The target was a STAS domain-containing protein from Roseobacteraceae.

Target sequence: MSDMTAPKGKAAGTPIKLAERLDFAASESLAAAIGDRRGAALQLNAGNVRFISALSAEILMRARSEWQADGLGFGVVEPSTDFLQGLALLGIPENGLIREDVE

Starting minibinder sequence: SRRLAKIIYFALALTPDGKEVSIEKIPEEYLERPITVEDVEKAIKHYREKTGSSPDFIDALEEQLKRFVKEQ

This is the structural model for those sequences.
């Protein structure tokens, strides 16, 4: 009862704007920024991304799994070409992370 | 190709010798020859040792990178 976690997620707030380089050094702050949004639907804007490391991609995949387990919407929006190419290199399905229209 | 090697080493943040890399600091010796399956295997070995990534993720990552190298 005191958990105060809504059974349904709150609407997504303003998307988190992902850094241009989601490299190894950026991974800790990425995880922290995502964790601060736990409990509500989340959008990540990847329009600026020019590079993504394997570690940062794993953080995104874990977040997707956690939001899915919570029953909350999760997705990457406006993905840059470089972001999509990075996912393809890493073998990560685009539809696993990219927000589709939800109905 | 040189572009593929750069992309793979940046994605792993590691060289086959276990050196950490950033986008500005890949030693030129790694970019002037085609990346090989052995290079990927060595870099992945260090990745397993240095990161907390799940073993399943790392296995899938290694398989994927080897596939790209073989298609080079």
């Amino acid at each position: 009862m005191s958990d105060m976690t809504a059974p349904k997620g709150k609407a997504a707030g303003t998307p988190i704007k992902l850094a241009e380089r989601l490299d190894f050094a950026a991974s800790e702050s990425l995880a922290a920024a995502i964790g601060d949004r736990r409990g509500a639907a989340l959008q990540l804007n990847a329009g600026n991304v020019r590079f993504i490391s394997a570690l940062s991609a794993e953080i995104l995949m874990r977040a997707r799994s956690e939001w899915q387990a919570d029953g909350l919407g999760f997705g990457v929006v406006e993905p840059s070409t470089d972001f999509l190419q990075g996912l393809a290199l890493l073998g990560i399905p685009e539809n696993g992370l990219i927000r589709e229209d939800v109905e | 190709s040189r572009r593929l090697a750069k992309i793979i080493y940046f994605a792993l943040a590691l060289t086959p010798d276990g050196k950490e890399v950033s986008i500005e600091k890949i030693p030129e010796e790694y970019l002037e020859r085609p990346i090989t399956v052995e290079d990927v295997e060595k870099a992945i070995k260090h990745y397993r040792e240095k990161t907390g990534s799940s073993p399943d993720f790392i296995d899938a990552l290694e398989e994927q990178l080897k596939r790209f190298v073989k298609e080079q």

All structures and binding outcomes described here were predicted by computation, not measured.

The first round tested Ala11Ile in binder helix 1, where alanine formed a backbone-to-backbone hydrogen bond with target Ala54. With this mutation, predicted affinity slipped, and the starting design remained the parent. Isoleucine kept the hydrogen bond and packed against target Ala54, Leu89 and Leu90, but binder Leu61 lost target Leu90 and binder Leu65 lost target Leu89. The branched side chain probably made its contacts at the expense of helix 4.

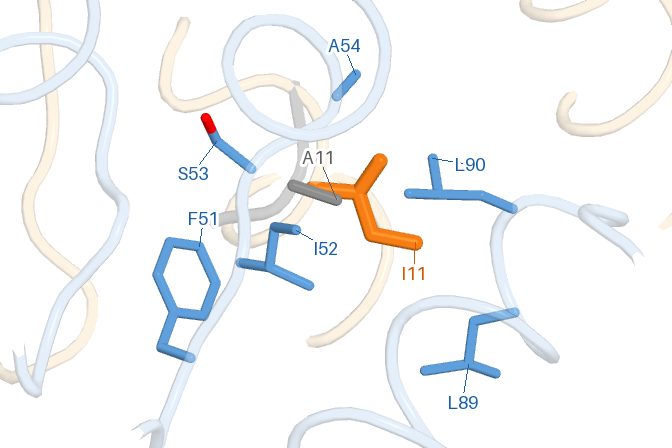
Ala11Ile, with the old side chain in gray, the new one in orange and target residues, including Ala54, Leu89 and Leu90, in blue. These views use one predicted model apiece and draw its polar contacts as dashes; only those that persist from model to model count as bonds in the text.

Ile7Gln replaced a helix 1 residue that rested against target Leu89. The variant's affinity was estimated to be far higher than the parent's, and it became the new parent. Glutamine only grazed Leu89, so the contacts did not explain the gain. A polar side chain may simply have suited this edge of the interface better.

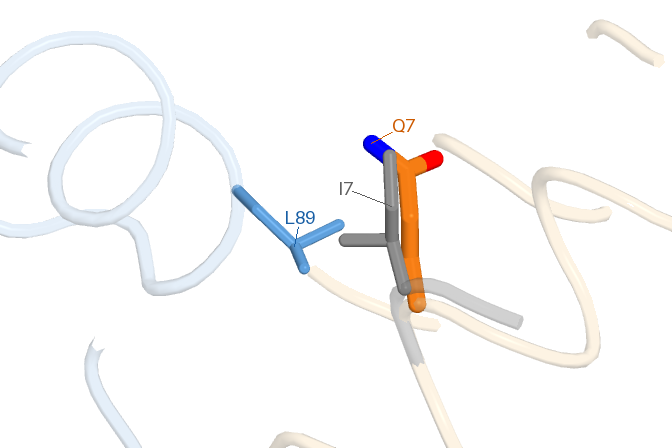
Ile7Gln, shown with target Leu89.

In helix 4, Phe57Arg exchanged a ring that lay against target Ala54, Glu58 and Met61. The model suggested that this left affinity far lower than before, and the mutation was dropped. Arginine made only marginal contact with Glu58, despite their opposite charges. Binder Tyr47 also lost its hold on target Ala54 and Leu55, and binder Ser54 its backbone hydrogen bond to target Glu58, so the ring probably helped seat the surrounding interface.

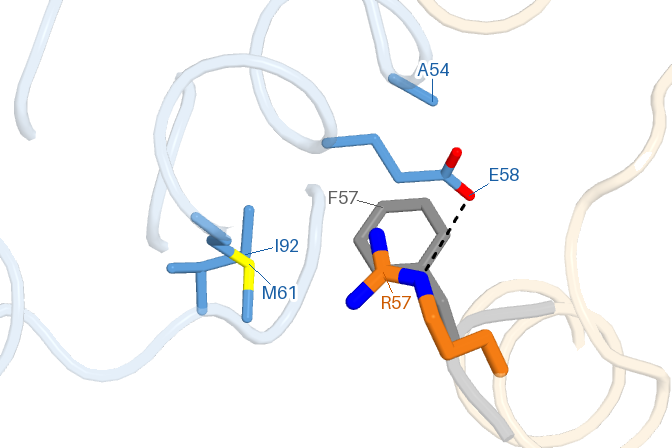
Phe57Arg, shown with target Ala54, Glu58, Met61 and Ile92.

Lys50Leu altered a helix 3 position that had no consistent contact with the target. The bottom line was that predicted binding was essentially unaffected, and the parent kept its lysine. Leucine found no lasting partner either, which likely explained why trading a charge for a hydrophobic group mattered so little.

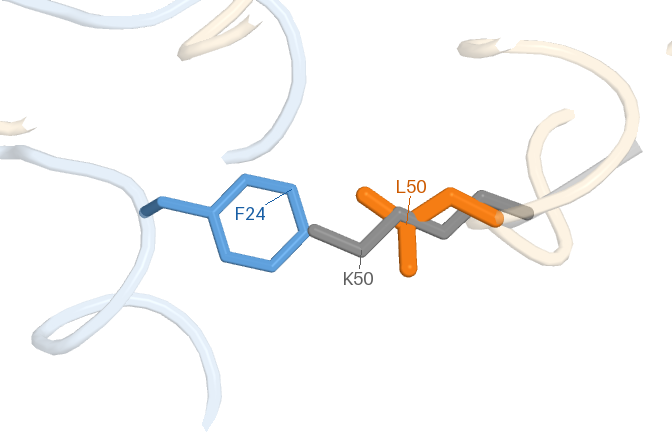
Lys50Leu, shown with target Phe24.

Ala11Trp put a large aromatic side chain on the helix 1 residue whose backbone bonded to target Ala54. The computed verdict was greatly reduced binding, and alanine stayed. The binder could no longer be placed reliably on the target, leaving no contacts to interpret. The indole was plausibly too bulky for a spot where the two backbones met.

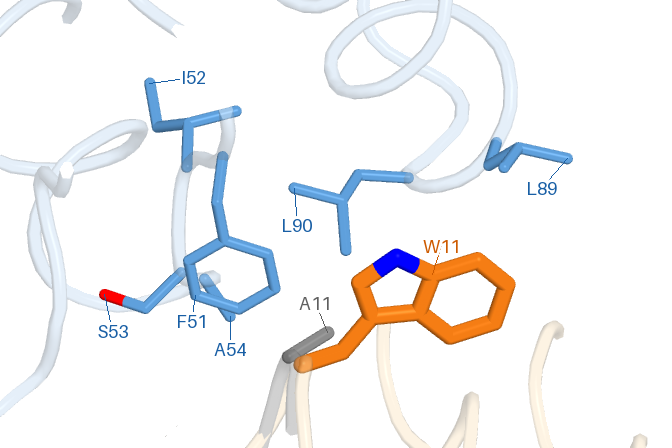
Ala11Trp, shown with target residues including Phe51, Ala54, Leu89 and Leu90.

Gly52Trp changed the loop after helix 3, where the glycine backbone hydrogen-bonded to target Arg62. The mutation made predicted binding weaker and was not kept. Tryptophan lay against target Leu55, Ile59 and Arg62, but the hydrogen bond disappeared, as did the contact between binder Phe57 and target Met61. The added packing apparently did not make up for disturbing a loop that may have relied on glycine's flexibility.

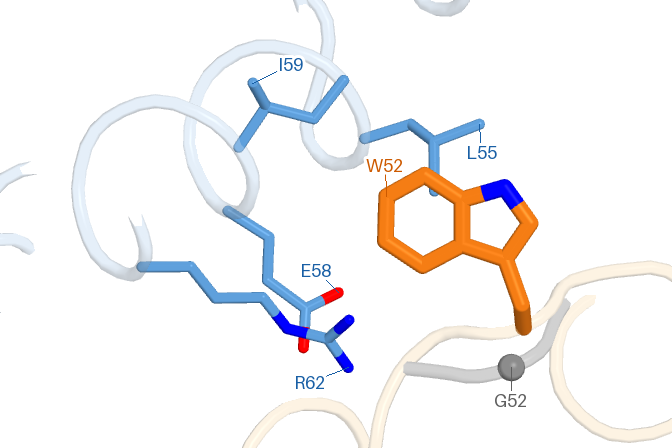
Gly52Trp, shown with target Leu55, Glu58, Ile59 and Arg62.

Gln64Asn shortened a helix 4 side chain that hydrogen-bonded to the backbone of target Ala88 and touched Leu90 and Gly91. With the shorter amide, modelled affinity fell, so the parent was unchanged. Asparagine retained those contacts and added a bond to the backbone of target Leu89. Elsewhere, however, the hydrogen bonds from binder Tyr47 to target Leu55 and from binder Ser54 to target Glu58 were lost. Reaching the same partners with less length may have tilted the binder.

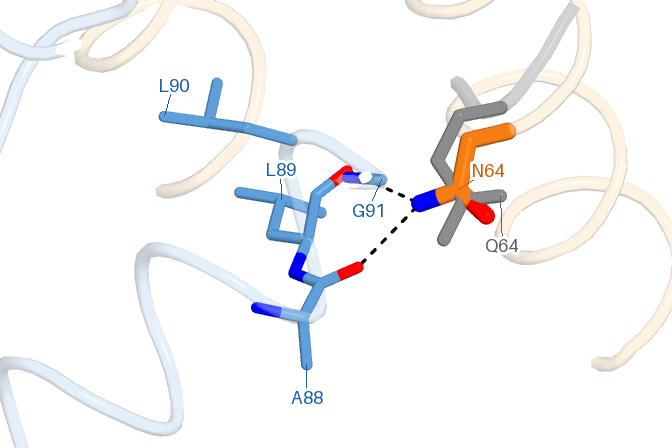
Gln64Asn, shown with target Ala88, Leu89, Leu90 and Gly91.

The next round tried Ser53His, at a loop residue that hydrogen-bonded to target Glu58. This variant's affinity was estimated to be far below the parent's, and serine was retained. Histidine still bonded to Glu58 and packed against it and target Leu55. Binder Ile8 gained contact with target Leu89, and binder Phe10 with target Arg21 and Ile52. However, the binder's Ser54 backbone let go of Glu58, and its Phe57 left target Met61. The larger residue probably shifted the binder into a poorer fit, whatever new surface it touched.

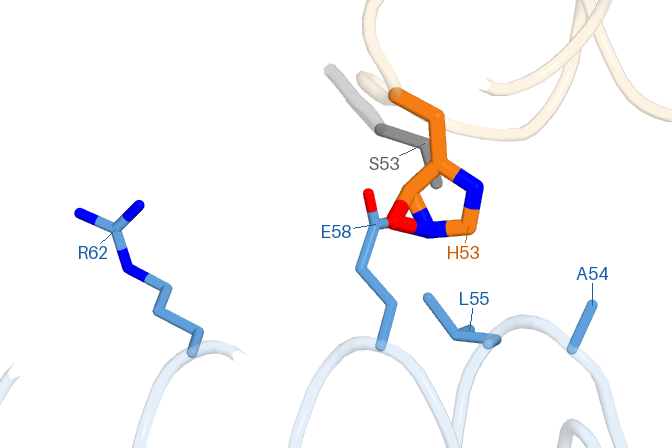
Ser53His, shown with target Ala54, Leu55, Glu58 and Arg62.

Ala11Lys introduced a long, charged side chain at the site of the backbone bond to target Ala54. The model suggested lower affinity than before, and the mutation was set aside. Lysine preserved that bond, added another to the backbone of target Ile52 and lay along Phe51, Leu89 and Leu90, while binder Phe68 lost target Ala88. Burying a charge may have been costly, but size was the simplest explanation common to isoleucine, tryptophan and lysine.

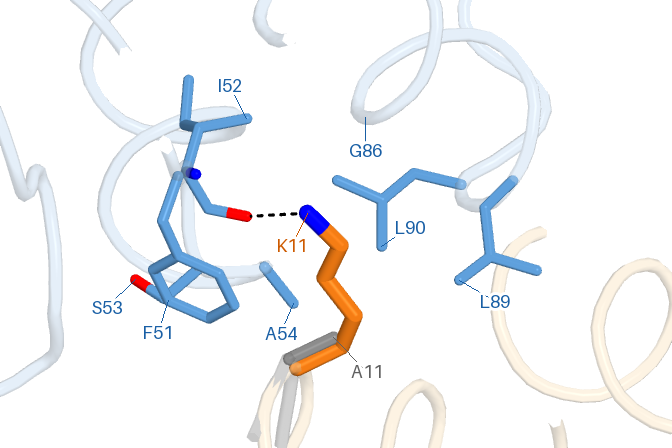
Ala11Lys, shown with target residues including Phe51, Ile52, Ala54, Leu89 and Leu90.

Leu65Glu placed an acid in helix 4, where leucine had packed against target Leu89. The bottom line was much poorer predicted binding, and the parent stood. No dependable arrangement of the complex emerged. A carboxylate would be expected to pay heavily for leaving water to face a hydrophobic side chain.

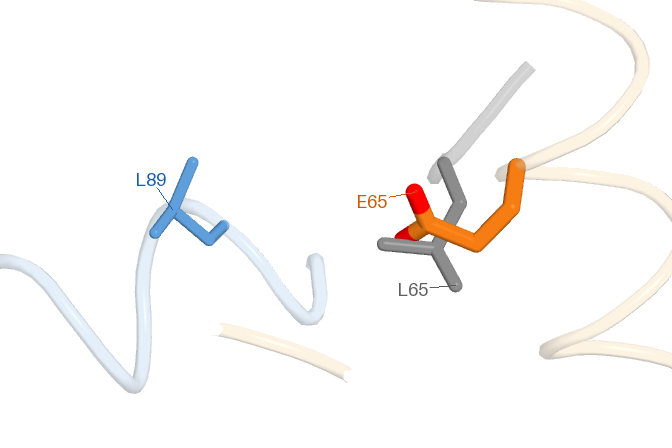
Leu65Glu, shown with target Leu89.

Tyr47Ile replaced a helix 3 residue that leaned on target Ala54 and hydrogen-bonded to the backbone of target Leu55. The predicted verdict was sharply reduced binding, so tyrosine stayed. The binder's position on the target became uncertain. Isoleucine lacked the reach, the ring and the hydroxyl of tyrosine, and this round could not tell which mattered most.

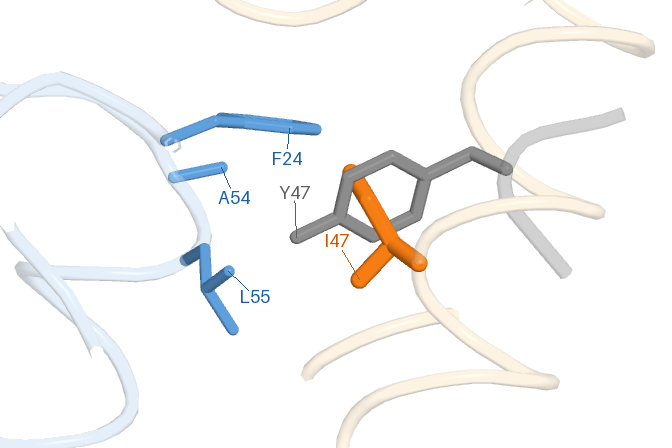
Tyr47Ile, shown with target Phe24, Ala54 and Leu55.

Leu65Ala exchanged the helix 4 leucine facing target Leu89 for a small nonpolar residue. It made modelled binding far weaker and was discarded. As with glutamate, the prediction gave no trustworthy complex. Because alanine carried no charge, the two results together suggested that losing hydrophobic bulk here was damaging in itself, whether to the interface or to the binder's own packing.

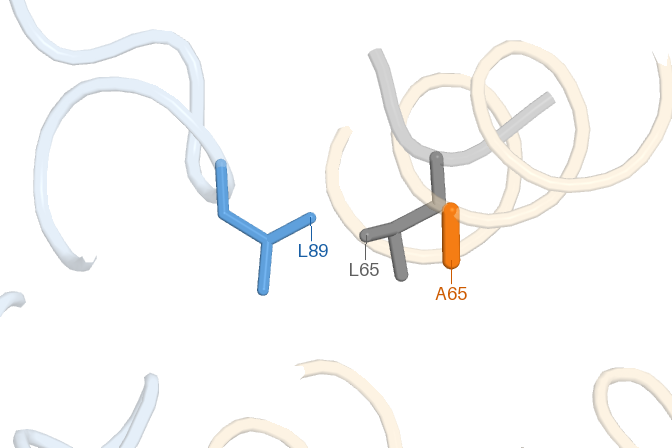
Leu65Ala, shown with target Leu89.

Ala13Trp enlarged a residue in the loop after helix 1 that touched target Phe24. With this mutation, predicted affinity was roughly preserved, and the parent was not replaced. Tryptophan also rested on Phe24, while binder Phe57 lost target Met61. The position seemed to have room for a large ring but little to offer it.

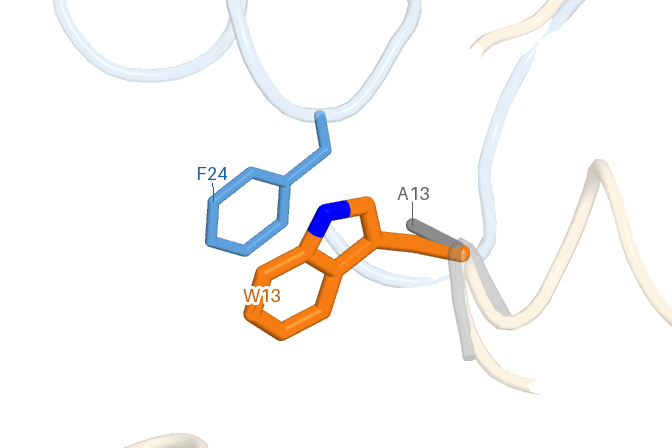
Ala13Trp, shown with target Phe24.

Ala13Gly removed the methyl group with which the same alanine met target Phe24. The variant's affinity was estimated to be close to the parent's, and alanine was again kept. Glycine scarcely reached Phe24, and binder Phe68 lost target Ala88. With both extremes of size tolerated, this side chain probably contributed little.

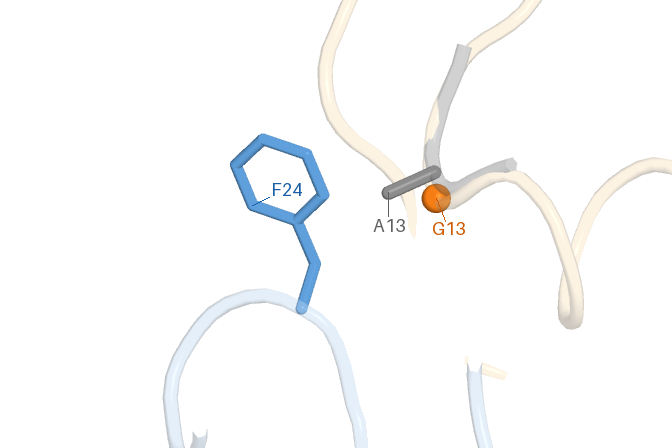
Ala13Gly, shown with target Phe24.

Ile23Arg changed a binder loop residue that lay against target Arg21 and Asp23. The model suggested that affinity was higher than before, and the variant, which also carried Ile7Gln, became the parent. The new arginine packed against target Arg21, bringing like charges close together, and no longer against Asp23. Binder Phe57 also lost target Met61. These contacts did not account for the improvement, and they included no salt bridge to target Asp23.

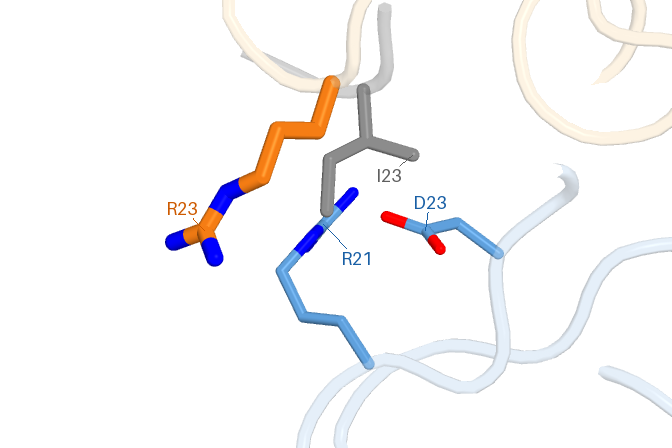
Ile23Arg, shown with target Arg21 and Asp23.

Leu65Phe put an aromatic ring in place of the leucine that contacted target Leu89. The bottom line was little change in predicted binding, and leucine was carried forward. Phenylalanine reached both target Leu89 and Leu90, while binder Tyr47 lost its packing with target Ala54 and binder Phe68 with target Ala88. Set beside glutamate and alanine, this pointed to a need for a large hydrophobic side chain, with some freedom in its shape.

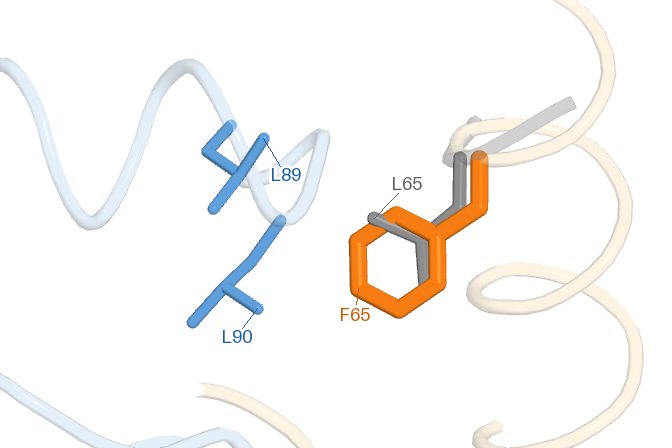
Leu65Phe, shown with target Leu89 and Leu90.

Phe10Arg replaced the helix 1 ring that sat against target Phe51. The computed verdict was essentially unchanged binding, and the parent kept phenylalanine. Arginine maintained the contact with Phe51, perhaps because its long chain and flat guanidinium group could cover an aromatic surface much as the ring had.

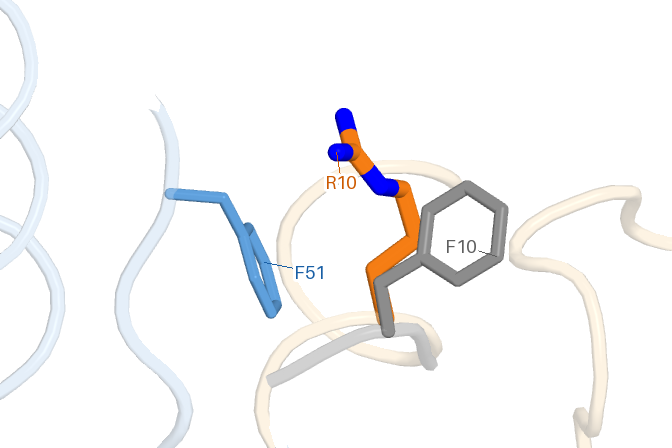
Phe10Arg, shown with target Phe51.

The best design overall carried Ile7Gln and Ile23Arg. It was predicted to bind far better than the starting design, with a confidently modelled interface.

Its sequence was: SRRLAKQIYFALALTPDGKEVSREKIPEEYLERPITVEDVEKAIKHYREKTGSSPDFIDALEEQLKRFVKEQ

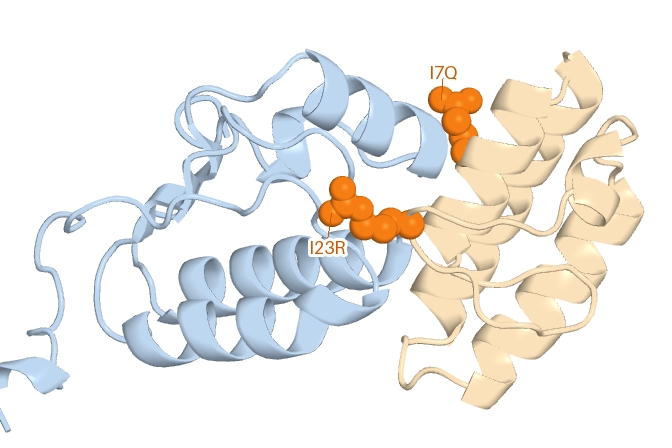
The whole final complex, with the target in pale blue, the binder in pale orange and the side chains changed by Ile7Gln and Ile23Arg as orange spheres.

Taken together, the predictions favored a binder that fitted closely around target Ala54 and covered the hydrophobic patch at target Leu89 and Leu90. Around Ala54, that meant the binder's small Ala11 for the backbone hydrogen bond, Tyr47 for packing and a bond to the target Leu55 backbone, and the nonpolar ring of Phe57. At the leucine patch, it meant leucine or phenylalanine at binder position 65, and glutamine in preference to asparagine at 64 for the bond to target Ala88. Binder Leu61 and Phe68 also packed there but were never varied. In the binder loop facing target Glu58, the compact Gly52 and Ser53 were preferred, with Ser53 and the Ser54 backbone bonding to that glutamate.

At the margins, the predictions favored glutamine at binder position 7 and arginine at 23 over isoleucine, for reasons the contacts left open, while positions 10, 13 and 50 tolerated the mutations tried. They disfavored added bulk at binder positions 11, 52 and 53, isoleucine at 47, arginine at 57, and a small or acidic residue at 65. New contacts alone were a poor guide, since several variants gained them while losing existing ones and were predicted to bind less well.